Student: What surface does this nanobody cover on its target, a ChlI/MoxR AAA lid domain-containing protein from the TACK group? Here are the sequences, numbered sequentially rather than by an antibody scheme.

Target: MKKYIVEIVNKIRSMKEIRIGPGPRASIWLYKGSRALAFIEGRGYVIPDDVKKIALLAIPHRFKLKPEVDIEPIEIVRKALEEVEVPKL

Starting nanobody: QVQLQESGGGLVQAGGSLRLSCAASGSIDRFDFMGWYRQAPGKLRELVAAINRKGYTVYADSVKGRFTISRDNAKNTVYLQMNSLKAEDTAVYYCNAGLLTEDDPLLYWGQGTQVTVSS

The two are predicted to dock like this:
């Protein structure tokens, strides 16, 4: 699951719409939030859905788009989640 | 310390609507997100909906299109509008506030409010 999280962050950083990508702590926060969600839901392990939910909540306010881009930050995160291969459980 | 108080639960017929409120005793601006979780008898607690400080929302698939989460920073309150209620929505609903920079990111919980949907 840690590799999947890193791939999501790196995918966002690589997108042409991005002026300033997510910072270096973004993967740590995404992992920590995903573990907390899994714990609340009675799981001792993180699943891809945990990561997707936390990414949508926490990542849109942690990057900046190029001025000419007329897309909501949340849509950038959704696109990245669609394009990164979801690991098997 | 922030205290969270849920209200608005109750008994409703299937197809009906309820609006839950979660009032915080302090500013909700400090949190990365706030949300609603639910737990039915004999089931695990699950995320229903969450909203971050910028207004972006996530929903469980089972409630998408029927429930709407919103926030009012001036009132330090988060709402859950629940429409088209089904029997499977029967649960205790808990308000939560999350802050990812803390050691425990899902730090603050309300006491819960019961929602019962009769068929």

Tutor: A largely helical face. The target's Leu57 meets the binder's CDR1 and CDR2, its Leu37 and Ile40 meet the framework, and its Trp29 and Lys32 meet CDR3. Its His61 and Arg62 lie in a neighbouring loop. All structures and binding effects here are computed, not measured.

Student: I'm tempted to drop the first step, Phe33Asn + Pro105Ala. Would I miss a better binder?

Tutor: No, drop it; predicted binding declines sharply. Phe33 in CDR1 rests on the target's Leu57, and Pro105 in CDR3 on its Lys32 and Ala36. The variant has no reliable pose, perhaps because both mutations remove nonpolar surface.

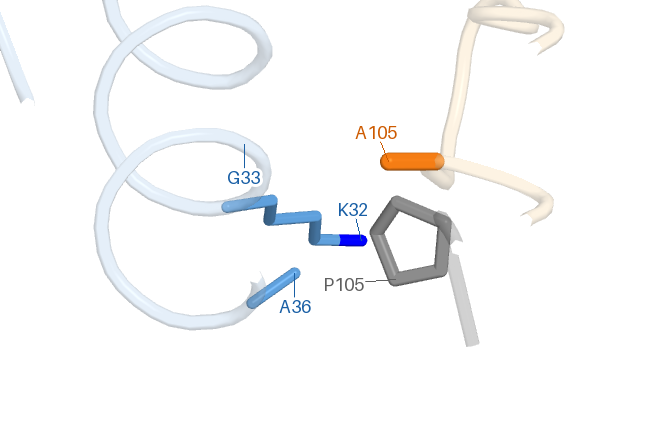
Pro105Ala near the target's Lys32 and Ala36, with the old side chain gray, the new one orange and target residues blue. The close-ups each come from a single predicted structure, whose polar contacts are dashed; the text goes by what most predictions agree on, which may be fewer bonds.

Student: Is complex formation favoured or disfavoured by Asp32Asn + Ala50Leu + Tyr56Thr + Val58Phe?

Tutor: Strongly disfavoured, the prediction says, with no dependable pose. Asp32 forms a salt bridge with the target's Arg62, which neutral asparagine cannot. In CDR2, Tyr56 covers the target's Pro60 and Ile74, while Ala50 and Val58 adjoin its Leu57, where larger replacements may not fit.

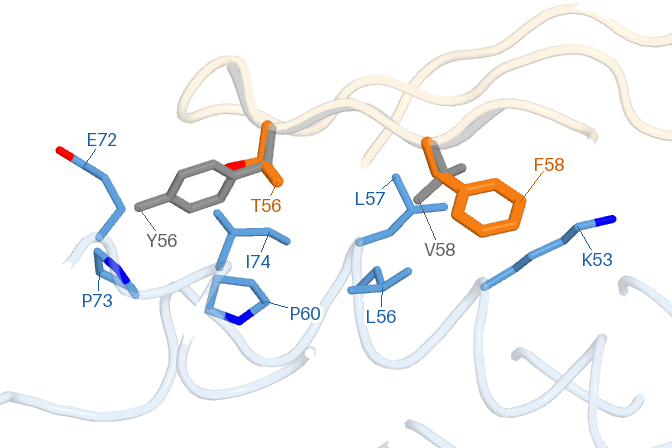
Tyr56Thr and Val58Phe overlaid on the earlier pose, near the target's Leu57, Pro60 and Ile74.

Student: Sort Asp32Tyr + Phe33Val + Asn52Lys + Glu102Lys: stronger binder, weaker binder, or no change?

Tutor: Much weaker, as modelled, and its placement is uncertain. It gives up Asp32's charge, Phe33's ring and the Asn52 amide, which hydrogen-bonds to the target's Leu57 backbone. Glu102 has only a backbone hydrogen bond to the target's Lys32. The mutations' effects cannot be separated.

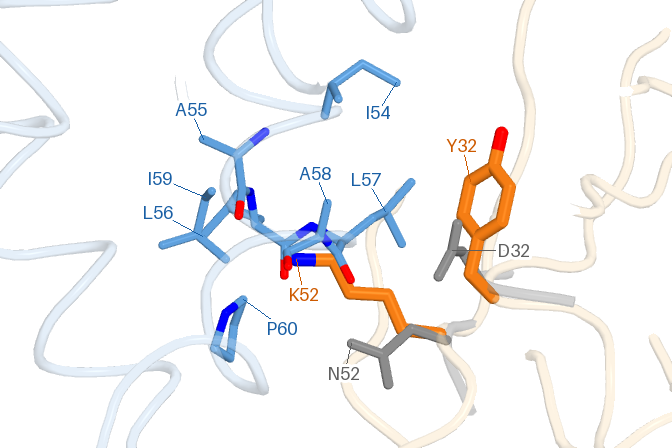
Asp32Tyr and Asn52Lys overlaid on the earlier pose, near the target's Leu57 and Pro60.

Student: Is binding impaired by Asn52Leu + Tyr56Phe + Val58Met + Pro105Glu?

Tutor: Yes, predicted binding is impaired, and the pose changes. Leu52 loses the hydrogen bond to the target's Leu57. Phe56 shifts from the target's Pro60 and Ile74 to its Leu57, and Met58 moves to its Leu37 and Ile40. Glu105 finds no lasting partner.

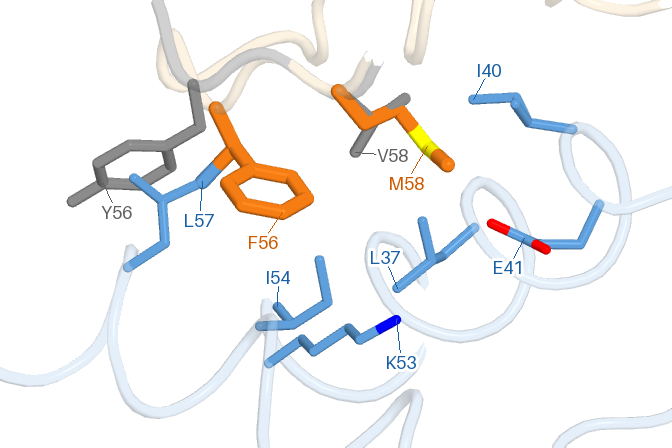
Tyr56Phe and Val58Met near the target's Leu37, Ile40 and Leu57, with the old binder overlaid on the new pose.

Student: Briefly: Glu102Arg + Leu106Phe and binding?

Tutor: Essentially no predicted effect. Position 102 keeps its backbone hydrogen bond to the target's Lys32, which may explain why reversing the charge is tolerated here. Phe106 adds the target's Leu37 to its Ala36 and Ile40 contacts without evident benefit. The starting design remains the current lead.

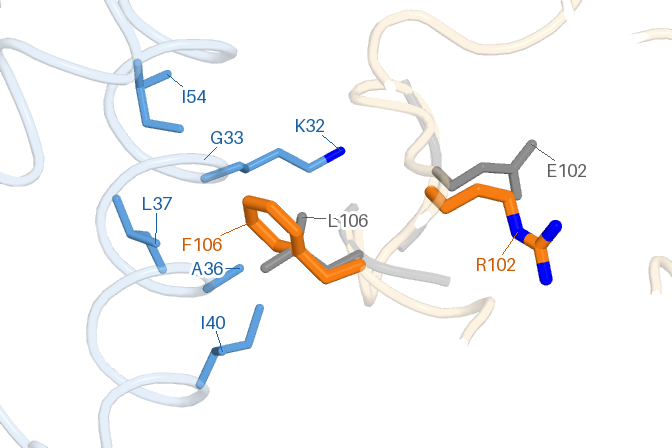
Leu106Phe and Glu102Arg near the target's Lys32, Ala36, Leu37 and Ile40.

Student: Is Gly98Val + Asp104Glu better, worse, or the same as the current lead?

Tutor: Better in the prediction, so both CDR3 mutations carry forward. Position 98 has no stable target contact before or after. Glu104, longer than the aspartate, now just reaches the target's Lys32. Valine might stiffen the loop, but these contacts hardly explain the gain.

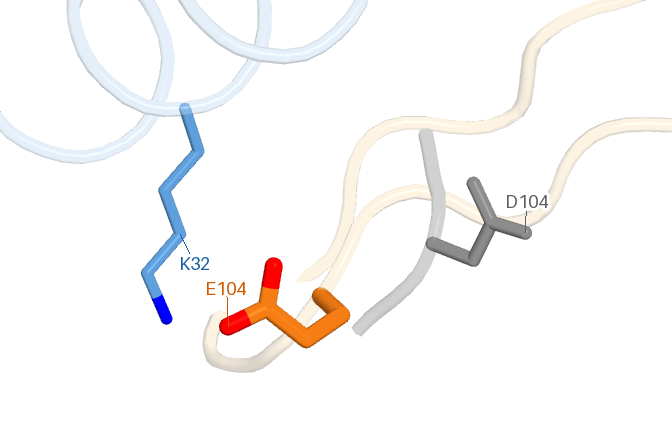
Asp104Glu near the target's Lys32, with the old binder overlaid on the new pose.

Student: Would dropping Ile51Phe + Arg53Leu + Tyr56Val + Asp103Glu mean missing a better binder?

Tutor: No; expected binding falls steeply. Leu53 loses arginine's light contact with the target's His61, and Val56 keeps its Ile74 but no longer covers Pro60. Positions 51 and 103 keep their contacts, so a thinner CDR2 interface is a plausible cause.

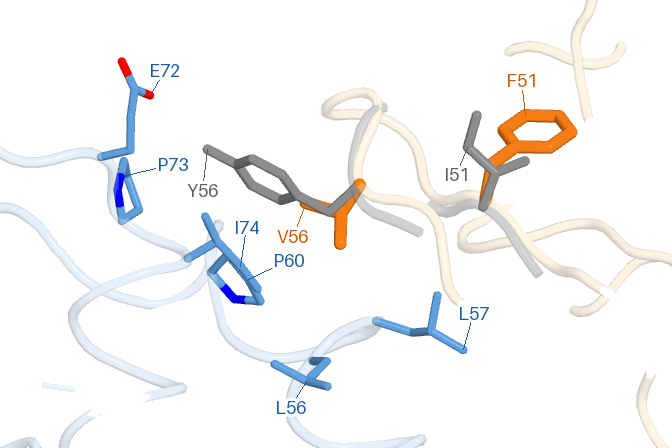
Tyr56Val and Ile51Phe near the target's Leu57, Pro60 and Ile74.

Student: Does Asp32Asn + Thr101Val favour or disfavour the complex?

Tutor: It disfavours the modelled complex. Asp32's salt bridge to the target's Arg62 fades to a glancing contact, while position 101 brushes the target's Trp29 either way. The lost charge is the likelier cause.

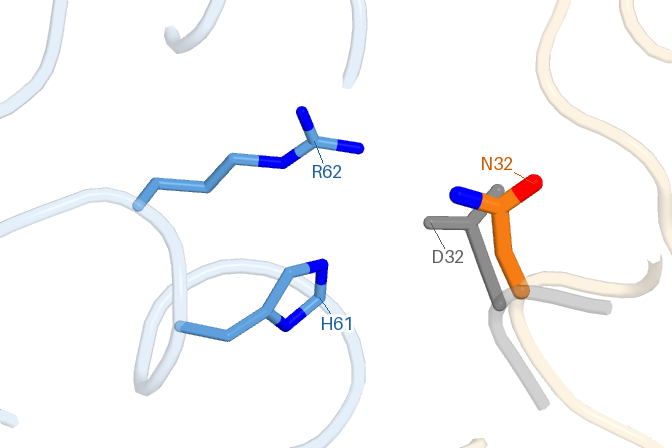
Asp32Asn beside the target's His61 and Arg62.

Student: Which bin for Phe33Tyr: stronger, weaker, or no change?

Tutor: Much stronger, by prediction, and it becomes the current lead. This lone mutation earns the credit, though its own contacts don't show why: the ring stays on the target's Leu57 and eases off Ile54. Elsewhere, Glu104 gains a salt bridge to the target's Lys32, while Glu102 loses its backbone bond there and Leu107 loosens from the target's Ile40. The added hydroxyl may subtly reseat the binder.

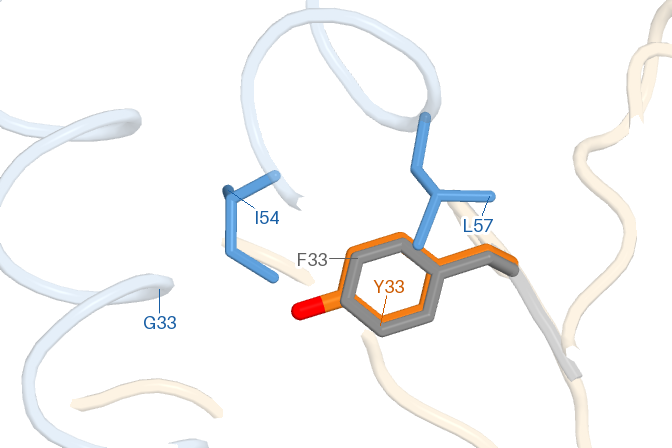
Phe33Tyr near the target's Gly33, Ile54 and Leu57.

Student: Does Ile51Pro + Arg53Lys + Glu102Arg + Pro105Ser impair binding?

Tutor: Yes, severely in the prediction, which yields no trustworthy pose. In the current lead, Glu102 forms a salt bridge with the target's Arg25, so arginine could now be repelled. Pro51 may distort CDR2, and Arg53's contact with the target's His61 and Pro105's with its Lys32 are also at stake.

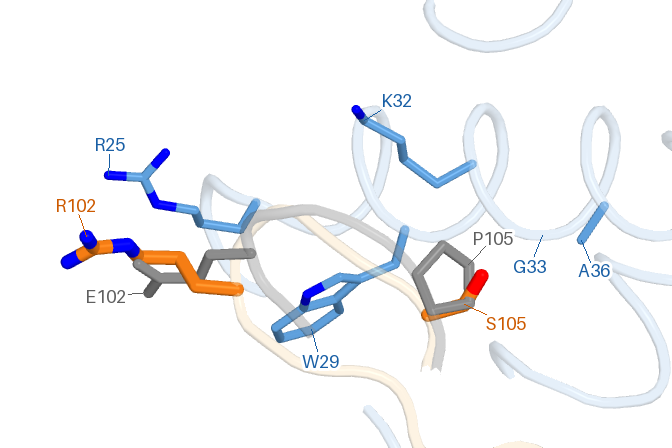
Pro105Ser and Glu102Arg overlaid on the earlier pose, near the target's Arg25, Trp29 and Lys32.

Student: In brief, what does Arg53Leu + Glu102Trp do to binding?

Tutor: It greatly impairs predicted binding. Leu53 leaves the target's His61. Trp102 still lies against its Arg25 but cannot form the salt bridge, suggesting that bulk is a poor substitute for charge, though either loss could dominate.

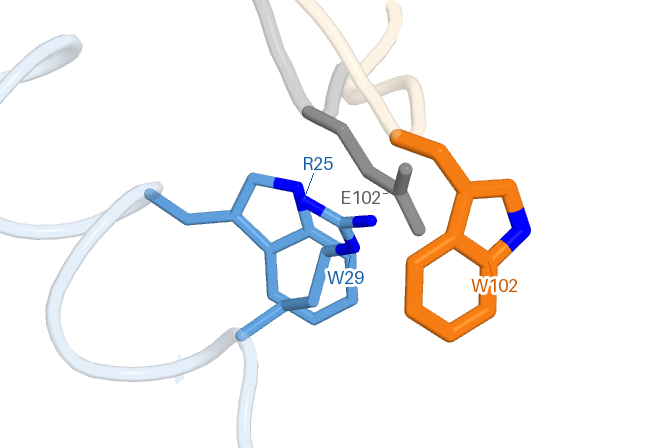
Glu102Trp beside the target's Arg25 and Trp29.

Student: How does Tyr33Glu + Asn52Arg + Arg53Tyr + Leu100Arg compare with the current lead?

Tutor: Far worse, as computed, with no credible pose. Tyr33 and Asn52 lie against the target's Leu57, Arg53 against its His61, and Leu100 against its Trp29. Putting charges on the greasy leucine and tryptophan surfaces is probably costly.

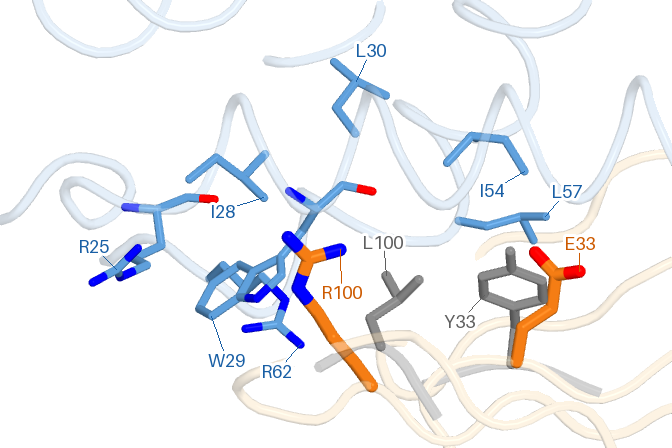
Leu100Arg and Tyr33Glu overlaid on the earlier pose, near the target's Trp29 and Leu57.

Student: I'm tempted to drop Lys54Leu + Glu102Asp + Asp103Glu + Leu107Gln. Would I miss a better binder?

Tutor: Yes, keep it; it is predicted to bind better and becomes the current lead. Lys54 meets only the target's His61, whereas nonpolar Leu54 also covers its Pro60 and Pro73. The shorter Asp102 keeps the salt bridge to the target's Arg25 and adds a hydrogen bond to its Trp29, although Thr101 loses a backbone bond there. Positions 103 and 107 remain peripheral. Leu54 and Asp102 look helpful, but neither is tested alone.

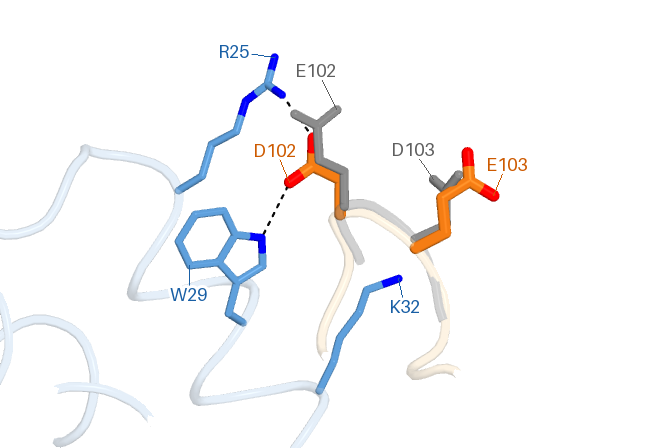
Glu102Asp and Asp103Glu near the target's Arg25, Trp29 and Lys32.

Student: Is the complex favoured or disfavoured by Arg53Asn + Glu104Asp?

Tutor: Disfavoured, in the model. Glu104 now bridges to the target's Lys32 and Arg35, but the shorter aspartate reaches only Lys32. Asn53 merely grazes the target's His61, and Asp102 loses its bond to the target's Trp29. Lost reach may matter at both mutated positions.

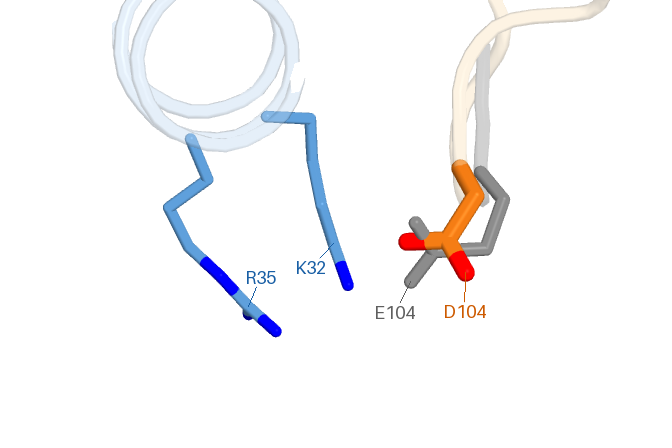
Glu104Asp near the target's Lys32 and Arg35.

Student: And Glu104Pro: stronger, weaker, or no change?

Tutor: A weaker predicted binder. Proline forfeits the salt bridges to the target's Lys32 and Arg35, leaving faint contact with Lys32. This single mutation supports a role for the acid, although proline also constrains the backbone.

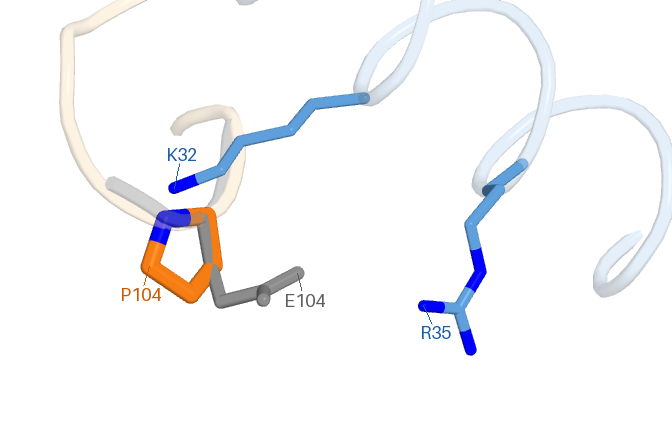
Glu104Pro near the target's Lys32 and Arg35.

Student: Is binding impaired by Glu103Tyr + Pro105Lys?

Tutor: Yes, heavily, by prediction. Both positions lose touch with the target's Lys32, as does Glu104's salt bridge, and Asp102's bond to the target's Trp29 disappears. Trading an acid and a rigid proline for a ring and a positive charge may unsettle CDR3 on this basic patch.

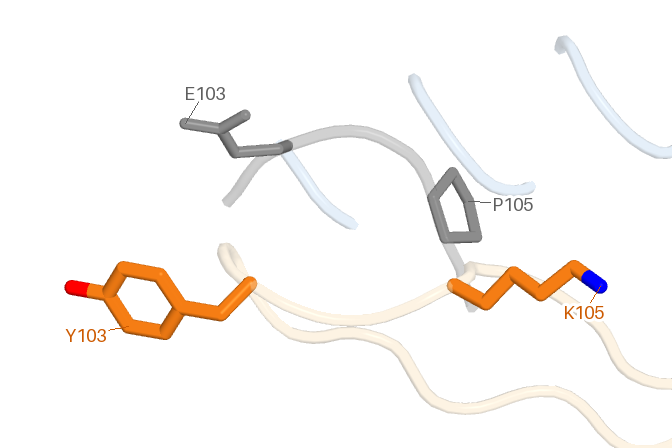
Pro105Lys and Glu103Tyr, with the old binder overlaid on the new pose and no target residue close enough to draw.

Student: Briefly: Tyr33Phe + Ile51Glu + Asp102Lys + Glu103Asp?

Tutor: Predicted binding drops sharply. Lys102 stays against the target's Arg25 but loses the salt bridge and the bond to its Trp29. Phe33 undoes an earlier gain and contacts the target's Leu57 without Ile54, which the current lead also touches. Glu51 still skims that leucine, and Asp103's new backbone bond to the target's Lys32 doesn't compensate.

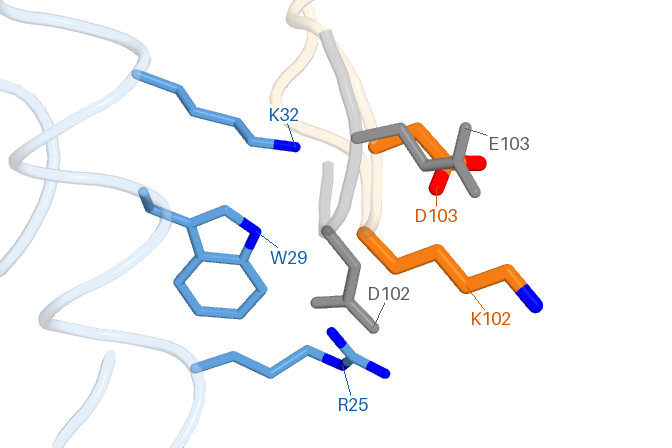
Asp102Lys and Glu103Asp near the target's Arg25, Trp29 and Lys32.

Student: Is Arg53Ser + Leu100Phe + Glu103Asp + Pro105Val better, worse, or the same as the current lead?

Tutor: Much worse, as modelled. Phe100 additionally reaches the target's Ala58, Val105 its Gly33, and Asp103 makes a backbone bond to its Lys32. However, Ser53 scarcely meets the target's His61, Glu104 loses its bridge to the target's Lys32, and Asp102 its bond to Trp29. The added contacts apparently cannot replace these.

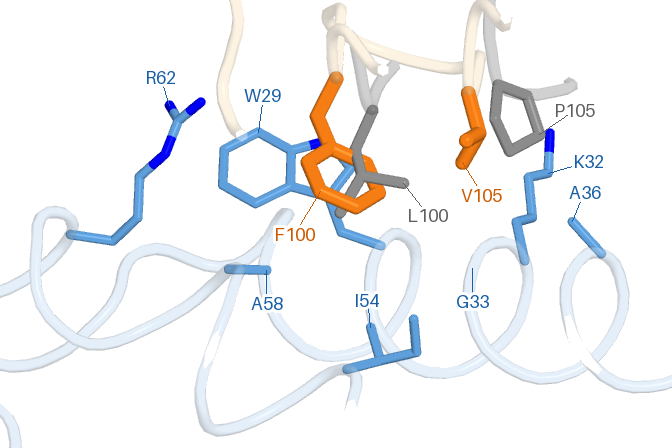
Leu100Phe and Pro105Val near the target's Trp29, Lys32, Gly33 and Ala58.

Student: If I drop Asp32Glu + Arg53Leu + Leu54Gln + Tyr56Arg, do I miss a better binder?

Tutor: No; expected binding declines greatly, and no pose is convincing. All four residues grip the region around the target's His61. Asp32 bonds to its His61 and Arg62, Arg53 and Leu54 lean on His61, and Tyr56 covers Pro60 and Ile74 while hydrogen-bonding to Glu72. Changing them together probably spoils that fit.

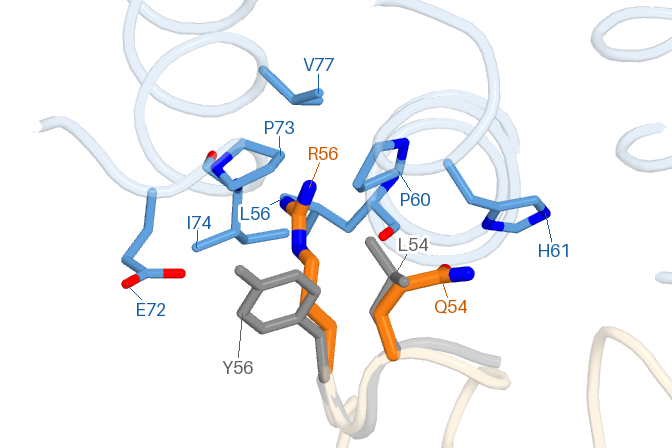
Tyr56Arg and Leu54Gln overlaid on the earlier pose, near the target's Pro60, His61, Glu72 and Ile74.

Student: Which design comes out best overall?

Tutor: The one carrying Phe33Tyr + Lys54Leu + Gly98Val + Glu102Asp + Asp103Glu + Asp104Glu + Leu107Gln. It is predicted to bind far better than the start, with a confidently modelled interface.

Final nanobody: QVQLQESGGGLVQAGGSLRLSCAASGSIDRFDYMGWYRQAPGKLRELVAAINRLGYTVYADSVKGRFTISRDNAKNTVYLQMNSLKAEDTAVYYCNAVLLTDEEPLQYWGQGTQVTVSS

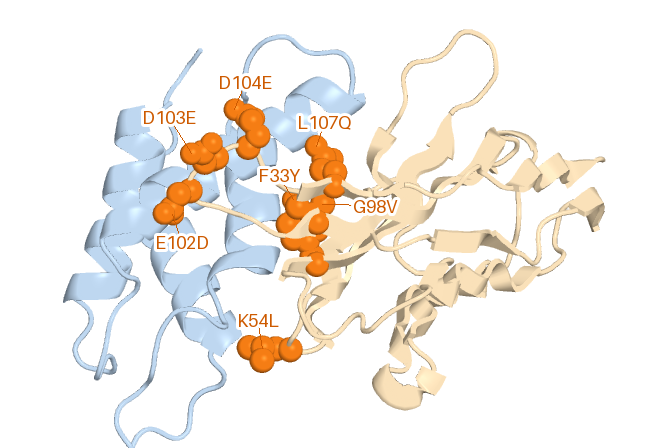
The final complex, with the target pale blue, the binder pale orange and side chains that differ from the start as orange spheres.

Student: So what does this target want from a binder?

Tutor: The predictions favour a nonpolar centre with acids at its edges. Around the target's Leu57, they favour Tyr33, the clearest single gain, with compact Ala50 and Val58 and the hydrogen-bonding Asn52. Arg53, Leu54 and Tyr56 cover the target's Pro60 and His61 region, and Leu100 its Trp29. The framework's Tyr37, Arg45, Leu47 and Trp109 hold the helix bearing the target's Leu37 and Ile40, though no step varies them.

For the target's positive charges, the predictions favour Asp32 facing Arg62, Asp102 facing Arg25, and the longer Glu104 reaching Lys32 and Arg35, with Pro105 beside it. They disfavour removing those acids once paired, placing charges on the nonpolar centre, and replacing Asn52, Arg53, Tyr56 or Pro105. Most of these warnings come from combined mutations, so they are less certain than the evidence for Tyr33 and Glu104.